# Editing a minibinder against an archaeal sigma-70 region 4 domain protein

The target is an RNA polymerase sigma factor 70 region 4 type 2 domain-containing protein from Candidatus Woesearchaeota. The site spans its N-terminal helices, where aliphatic side chains lie among charged ones, and extends onto neighbouring strands, loops and a later helix.

Target sequence: MPARPRKEKALDLLRQLREAGVSKEELLRAIQDLDAEPQHLIPKDIFPSDLGVIEAVVKFLHEQRGMRFADIARLTKRSAKSVWLSYRNAKSKHEGPITSRESPCIPLAIFSDDRGALEALAIHLHDTGLRYADIARILGRDARVIWSSVQRGRRK

Starting binder, 91 residues long: DDSSSSDAEAMAAMVKIFLALIRFLAELMDGNGDDLSPEEAYKAFRVAMRIAEIVYRKFLRRIPSSNTRARRILRRKFQKVKRKFEKIYNQ

Predicted structure:
Amino acid sequence: MPARPRKEKALDLLRQLREAGVSKEELLRAIQDLDAEPQHLIPKDIFPSDLGVIEAVVKFLHEQRGMRFADIARLTKRSAKSVWLSYRNAKSKHEGPITSRESPCIPLAIFSDDRGALEALAIHLHDTGLRYADIARILGRDARVIWSSVQRGRRK
Amino acid sequence: DDSSSSDAEAMAAMVKIFLALIRFLAELMDGNGDDLSPEEAYKAFRVAMRIAEIVYRKFLRRIPSSNTRARRILRRKFQKVKRKFEKIYNQ
Repeated sequence: MPARPRKEKALDLLRQLREAGVSKEELLRAIQDLDAEPQHLIPKDIFPSDLGVIEAVVKFLHEQRGMRFADIARLTKRSAKSVWLSYRNAKSKHEGPITSRESPCIPLAIFSDDRGALEALAIHLHDTGLRYADIARILGRDARVIWSSVQRGRRK
Repeated sequence: DDSSSSDAEAMAAMVKIFLALIRFLAELMDGNGDDLSPEEAYKAFRVAMRIAEIVYRKFLRRIPSSNTRARRILRRKFQKVKRKFEKIYNQ
């Protein structure tokens, strides 16, 4: 027999939060703030070491998600020509499809900042709690490079 | 000191809520390929992180600013729960 329904556990948690002084309005505002975040997600395991970060993103989105270059350009705030060139370079560097477990994910919008793509990625992963060594392992890069990318990106 | 006993009670109450959040998030993420889309799983993780921060700030206000030891312990507990959420989500 399954444990208590997930709904009943959620109601118990909400009661505990209310008793701690967390108002319904605070919870709703927090959820609304998170809903304003960009919704396109990509898996964090799509970054083989033979591709630049944006090259991997473009190849994955175009080949695995069927996105047009114009849409990728719009979502990453890059020119369509730059996106096409990234795809061409990715195809020449990496044979076959990028493999992924499809989870966990990161938001695509992190690449629309004025930072370099590796800087944006490393900052995001560190901000979600991964240690520099974990990020280095995921991206197939030197941990010192990851550390310096984070420091450099946070200064911008 | 009565404020010291009250501080311990606040810390225990915060930890109880953190444990409930951990359990709830772990059950939402169980089974991989369950009812949650990748987008829903990410949002659930972000909501858990935000709620824990709100709870932490509420309990931090209950601790006098002069009691730097208790406030440091509270911060340590908060950082610990965030690491636990990250482990649950990033598996």

All structures and binding changes here come from computation, with no measurement to confirm them. A script chooses each set of edits and applies it to the best sequence so far, called the working design. Edited positions always belong to the binder.

## Design 1: p.Glu27Thr + p.Val47Leu

Glu27, in helix 1, forms a salt bridge with target Lys9, while Val47, in helix 2, rests against target Leu34. The pair of edits is predicted to be beneficial, and this becomes the working design.

Thr27 only grazes target Arg6 and Lys9, but Leu47 reaches target Ile31 as well as Leu34. The added hydrophobic packing may outweigh the lost salt bridge, though neither edit is tested alone.

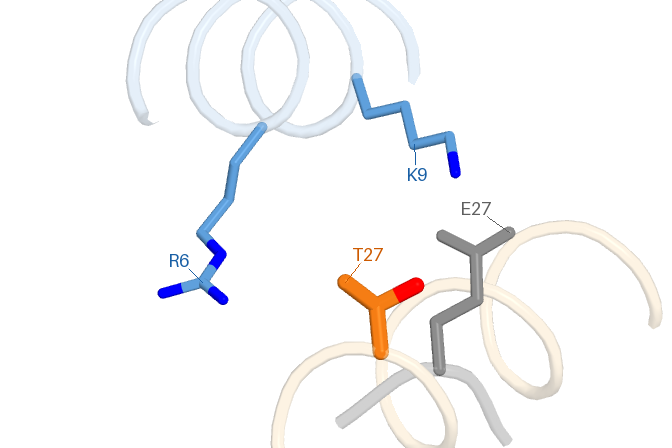
p.Glu27Thr beside target Arg6 and Lys9, with the old side chain gray, the new one orange and target residues blue. These views use one predicted model apiece and draw its polar contacts as dashes; some don't hold up in repeat predictions, and the text doesn't count them.

## Design 2: p.Phe45Thr + p.Arg50Phe + p.Arg83Phe

In helix 2, Phe45 touches target Thr128 and Arg50 pairs with target Asp33. Arg83, in helix 3, lies against target Gly129 and Arg131. Predicted affinity falls sharply, and the edits are dropped.

No reliable binding mode emerges. Losing both aromatic packing and a salt bridge could be responsible.

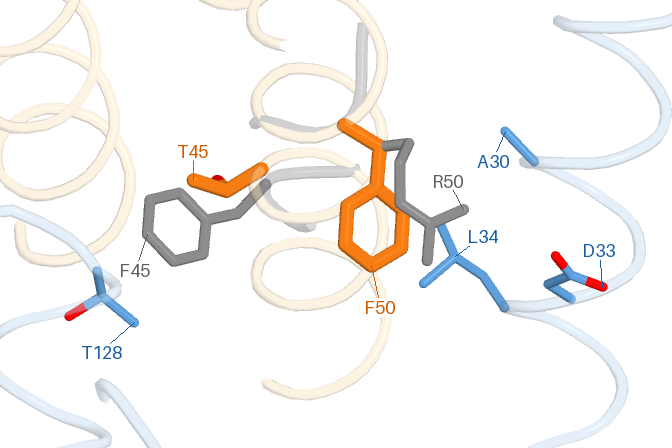
p.Arg50Phe + p.Phe45Thr overlaid on the earlier pose, near target Ala30, Asp33, Leu34 and Thr128.

## Design 3: p.Leu21Lys + p.Ile54Ala

Leu21, in helix 1, meets target Leu13, and Ile54, in helix 2, meets target Val22. This design badly underperforms in silico and is discarded.

Its placement on the target is uncertain. Plausibly, lysine puts a charge against a nonpolar surface while alanine leaves a gap.

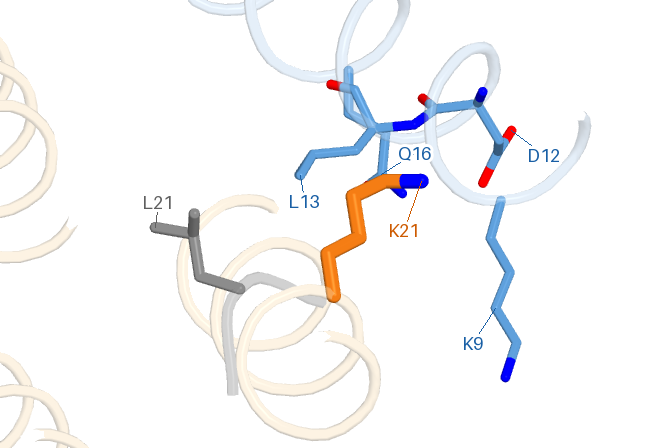
p.Leu21Lys overlaid on the earlier pose, with target Lys9, Asp12, Leu13 and Gln16.

## Design 4: p.Leu21Met + p.Ile51Leu + p.Phe59Tyr

Leu21 contacts target Leu13. In helix 2, Ile51 sits against target Leu17 and Leu27, and Phe59 covers target Ala20. The combination is predicted to be neutral, so the working design stays.

Met21 and Tyr59 keep the same partners. Leu51 loses target Leu17 and binder Ile54 leaves target Val22, but binder Leu47 gains target Ala30. These conservative swaps seem merely to redistribute the packing.

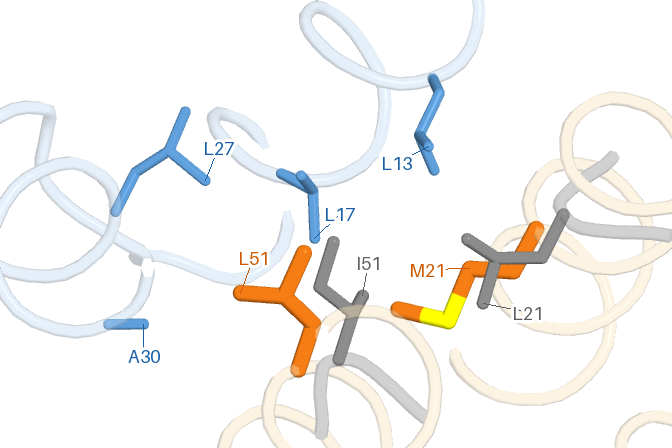
p.Ile51Leu + p.Leu21Met among target Leu13, Leu17, Leu27 and Ala30.

## Design 5: p.Lys82Asn + p.Asn90Ser

In helix 3, Lys82 brushes target Asp127, Thr128 and Gly129, while Asn90 rests on target Pro104. The predicted effect is strongly negative, and neither edit is kept.

Asn82 still skims target Asp127 and Thr128, and Ser90 has no lasting partner. Binder Tyr42 and Phe45 also lose target Pro107 and Thr128, respectively. These modest changes do not readily explain so large a drop.

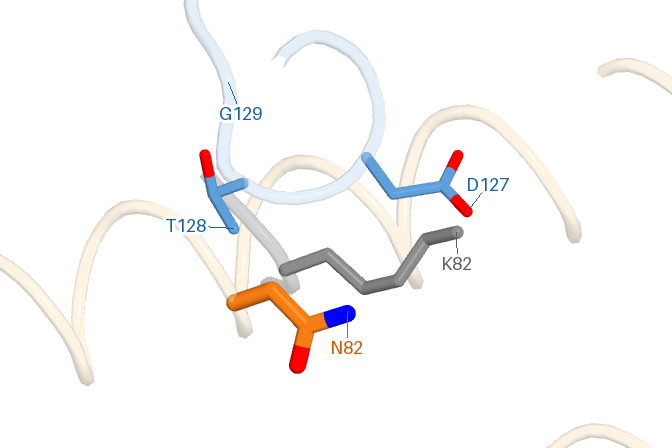
p.Lys82Asn beside target Asp127, Thr128 and Gly129.

## Design 6: p.Phe24Trp + p.Ile51Thr + p.Ile54Lys

Phe24, in helix 1, covers target Ala10 and Leu13, while the two isoleucines engage target Leu17, Leu27 and Val22. Together the edits are predicted to be highly deleterious and are rejected.

The modelled complex is too uncertain to interpret. Polar threonine and charged lysine probably suit this hydrophobic patch poorly, and tryptophan may crowd it.

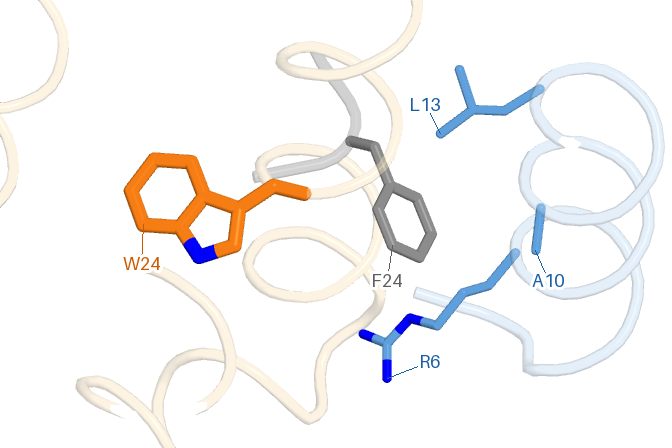
p.Phe24Trp overlaid on the earlier pose, with target Arg6, Ala10 and Leu13.

## Design 7: p.Arg83His + p.Glu86Pro + p.Tyr89Ile

Along helix 3, Arg83 touches target Gly129 and Arg131, and Glu86 touches target Leu130. Tyr89 lies on target Pro104 and hydrogen-bonds to the backbone of target Cys105. Predicted affinity falls steeply, leaving the working design unchanged.

There is no dependable pose to inspect. Proline may distort the helix, and isoleucine lacks tyrosine's hydrogen-bonding hydroxyl.

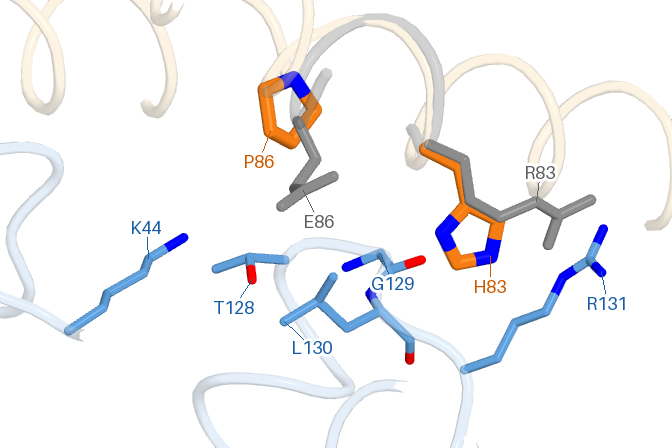
p.Arg83His + p.Glu86Pro overlaid on the earlier pose, near target Lys44 and Thr128 through Arg131.

## Design 8: p.Lys16Arg + p.Gly33Leu + p.Glu86Lys

Lys16, in helix 1, grazes target Gln16, the loop residue Gly33 has no regular partner, and Glu86 contacts target Leu130. This design outperforms the working design in silico and replaces it.

Arg16 and Leu33 add no contacts. Lys86 now lies against target Thr128, and binder Pro38 gains target Glu102 and Ser103, although some other helix 2 packing is lost. A positive charge may suit nearby target Asp127, but its contribution is not isolated.

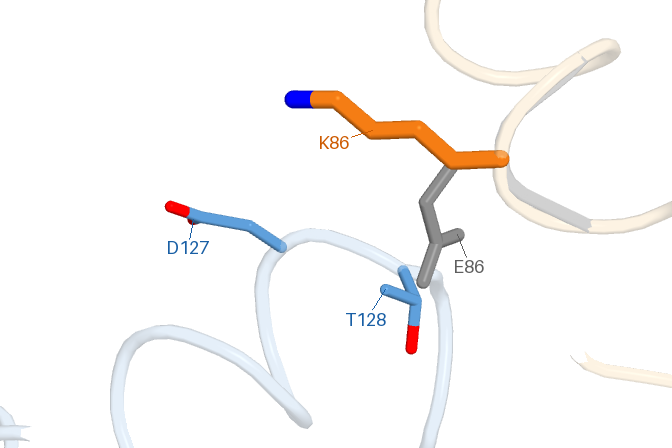
p.Glu86Lys near target Asp127 and Thr128, with the old binder overlaid on the new pose.

## Design 9: p.Ala41Lys + p.Ala48Met + p.Arg61Ala

None of these helix 2 residues consistently touches the target. Predicted affinity rises, and all three edits are carried forward.

Lys41 just reaches target Ser103, while Met48 and Ala61 make no lasting contact. The interface offers little explanation, so an effect on the binder's own fold is one possibility.

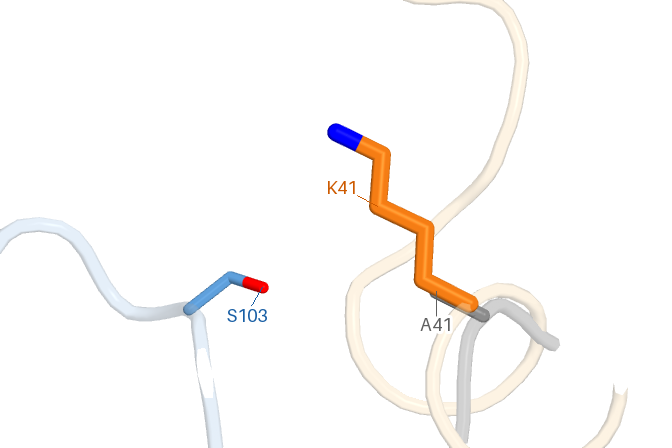
p.Ala41Lys beside target Ser103.

## Design 10: p.Ile17Thr + p.Asn32Ser + p.Arg50Lys

Ile17, in helix 1, rests on target Gln16, Asn32 sits in a loop without a partner, and Arg50 now only brushes target Ala30. Predicted affinity is essentially unchanged, and the edits are not adopted.

Thr17 keeps target Gln16, Ser32 stays unengaged, and Lys50 leans on target Leu34. These positions appear peripheral enough to tolerate mild changes.

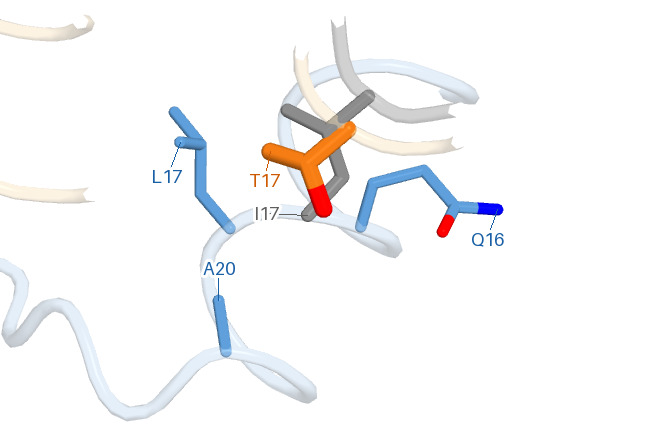
p.Ile17Thr with target Gln16, Leu17 and Ala20.

## Design 11: p.Ile17Thr + p.Lys43Pro + p.Ile54Met

Ile17 contacts target Gln16, Lys43 in helix 2 forms a salt bridge with target Asp35, and Ile54 contacts target Val22. A large negative effect is predicted, so the working design stands.

The salt bridge disappears and Thr17 disengages. Met54 spreads onto target Glu26 and Leu27, while binder Leu21 slips off target Leu13. Since p.Ile17Thr also appears in a neutral design, suspicion falls on the other edits, especially the helix-breaking proline.

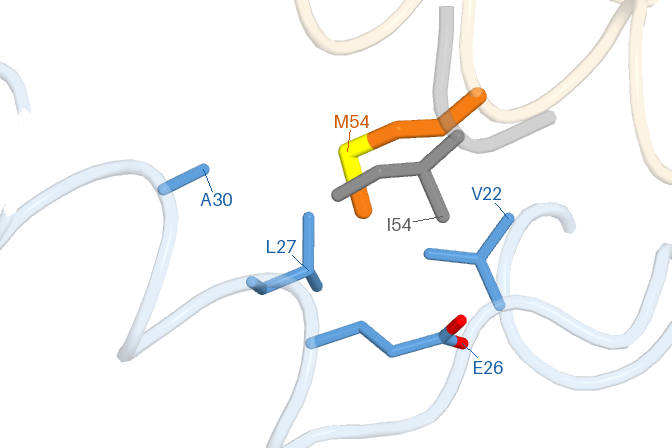
p.Ile54Met among target Val22, Glu26, Leu27 and Ala30.

## Design 12: p.Thr27Gln + p.Leu28Arg + p.Ile54His

Thr27 makes a backbone hydrogen bond with target Arg6, neighbouring Leu28 lies against that arginine, and Ile54 meets target Val22. The design underperforms by a wide margin in silico and is set aside.

No convincing complex is predicted. Arg28 could repel target Arg6, and histidine may be a poor match for the target's valine.

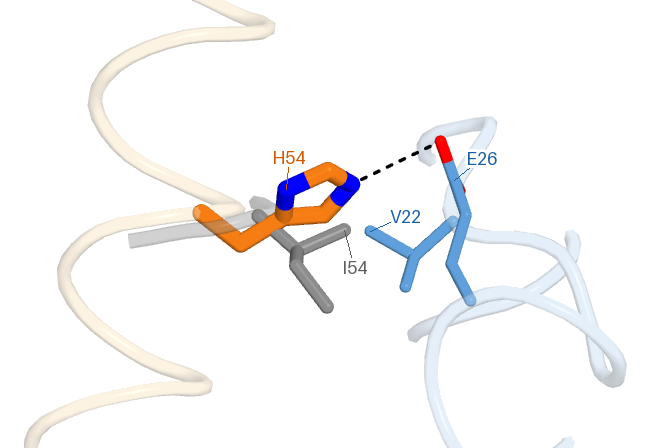
p.Ile54His beside target Val22 and Glu26.

## Design 13: p.Tyr42Leu + p.Ile54Phe + p.Phe59Arg

Along helix 2, Tyr42 covers target Gln39 and Leu41, Ile54 touches target Val22, and Phe59 touches target Ala20. These edits are predicted to be strongly deleterious and are dropped.

The binding geometry is unresolved. Tyrosine is tolerated at position 59 in design 4, so arginine may cost useful aromatic packing, though either accompanying edit could also disturb the fit.

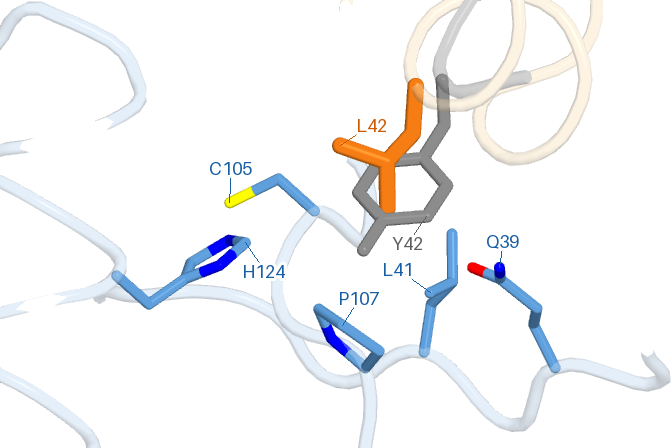
p.Tyr42Leu with target Gln39, Leu41, Cys105, Pro107 and His124.

## Design 14: p.Arg23Asp + p.Glu53Lys

Arg23, in helix 1, lightly touches target Lys9, and Glu53, in helix 2, has no stable partner. The predicted effect is neutral, and the working design is retained.

Asp23 forms a salt bridge with target Lys9, as does binder Arg50 with target Glu37, while Lys53 remains free. The attraction may only repay the cost of stripping water from these charges.

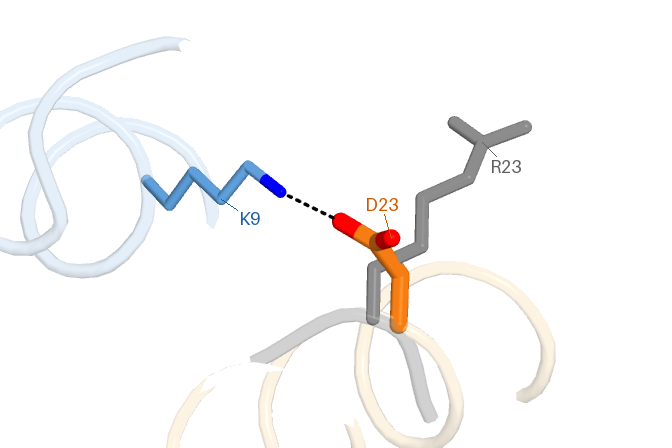
p.Arg23Asp beside target Lys9.

## Design 15: p.Arg46Leu + p.Val55Met

In helix 2, Arg46 lies along target Leu34 and pairs with target Glu37, while Val55 grazes target Leu17 and Val22. Predicted affinity falls, and the edits are not kept.

Leu46 retains the packing but loses the salt bridge. Met55 presses against target Leu17, Ala20 and Val22. Either the charge pair may matter or methionine may overfill its space.

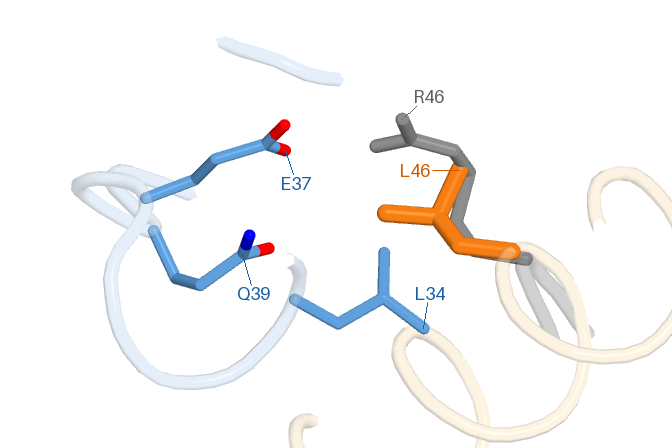
p.Arg46Leu with target Leu34, Glu37 and Gln39.

## The resulting binder

Design 9 is the best overall, combining the edits of designs 1, 8 and 9. It far outperforms the starting binder in silico, and its interface is modelled with confidence.

Final sequence: DDSSSSDAEAMAAMVRIFLALIRFLATLMDGNLDDLSPEEKYKAFRLMMRIAEIVYRKFLARIPSSNTRARRILRRKFQKVKRKFKKIYNQ

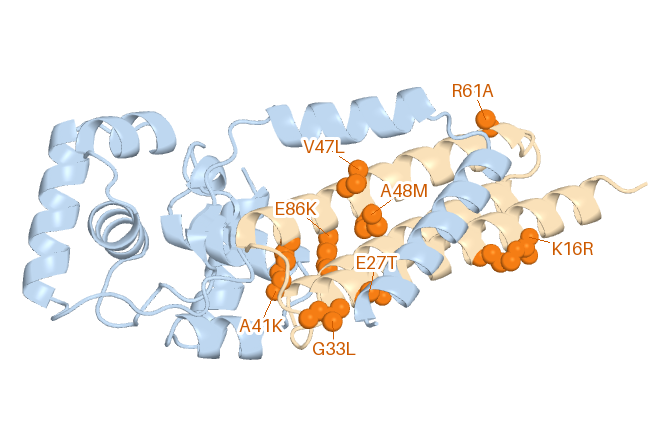
The final complex, with the target pale blue, the binder pale orange and side chains that differ from the start as orange spheres.

## What this target wants

The predictions favor a hydrophobic face across two binder helices. Leu21 and Phe24 cover target Leu13, Leu47 spans target Ala30, Ile31 and Leu34, and Ile51, Ile54 and Phe59 meet target Leu17, Leu27, Val22 and Ala20. Aliphatic side chains appear to suit binder positions 21, 47, 51 and 54, with aromatics at 24 and 59.

Around that face, the favored design uses basic Lys43, Arg46 and Lys58 to pair with target Asp35, Glu37 and Glu26, respectively. Its Tyr42 and Tyr89 cover target Leu41 and Pro104, and its Lys86 hydrogen-bonds to the backbone of target Asp127.

Because the edits come in groups, rules for single positions remain inferences. Every design replacing binder Ile54 fares far worse in silico, and extra peripheral salt bridges need not help. The predictions favor keeping that isoleucine and avoiding charges on the hydrophobic face, prolines within helices and the loss of interface aromatics.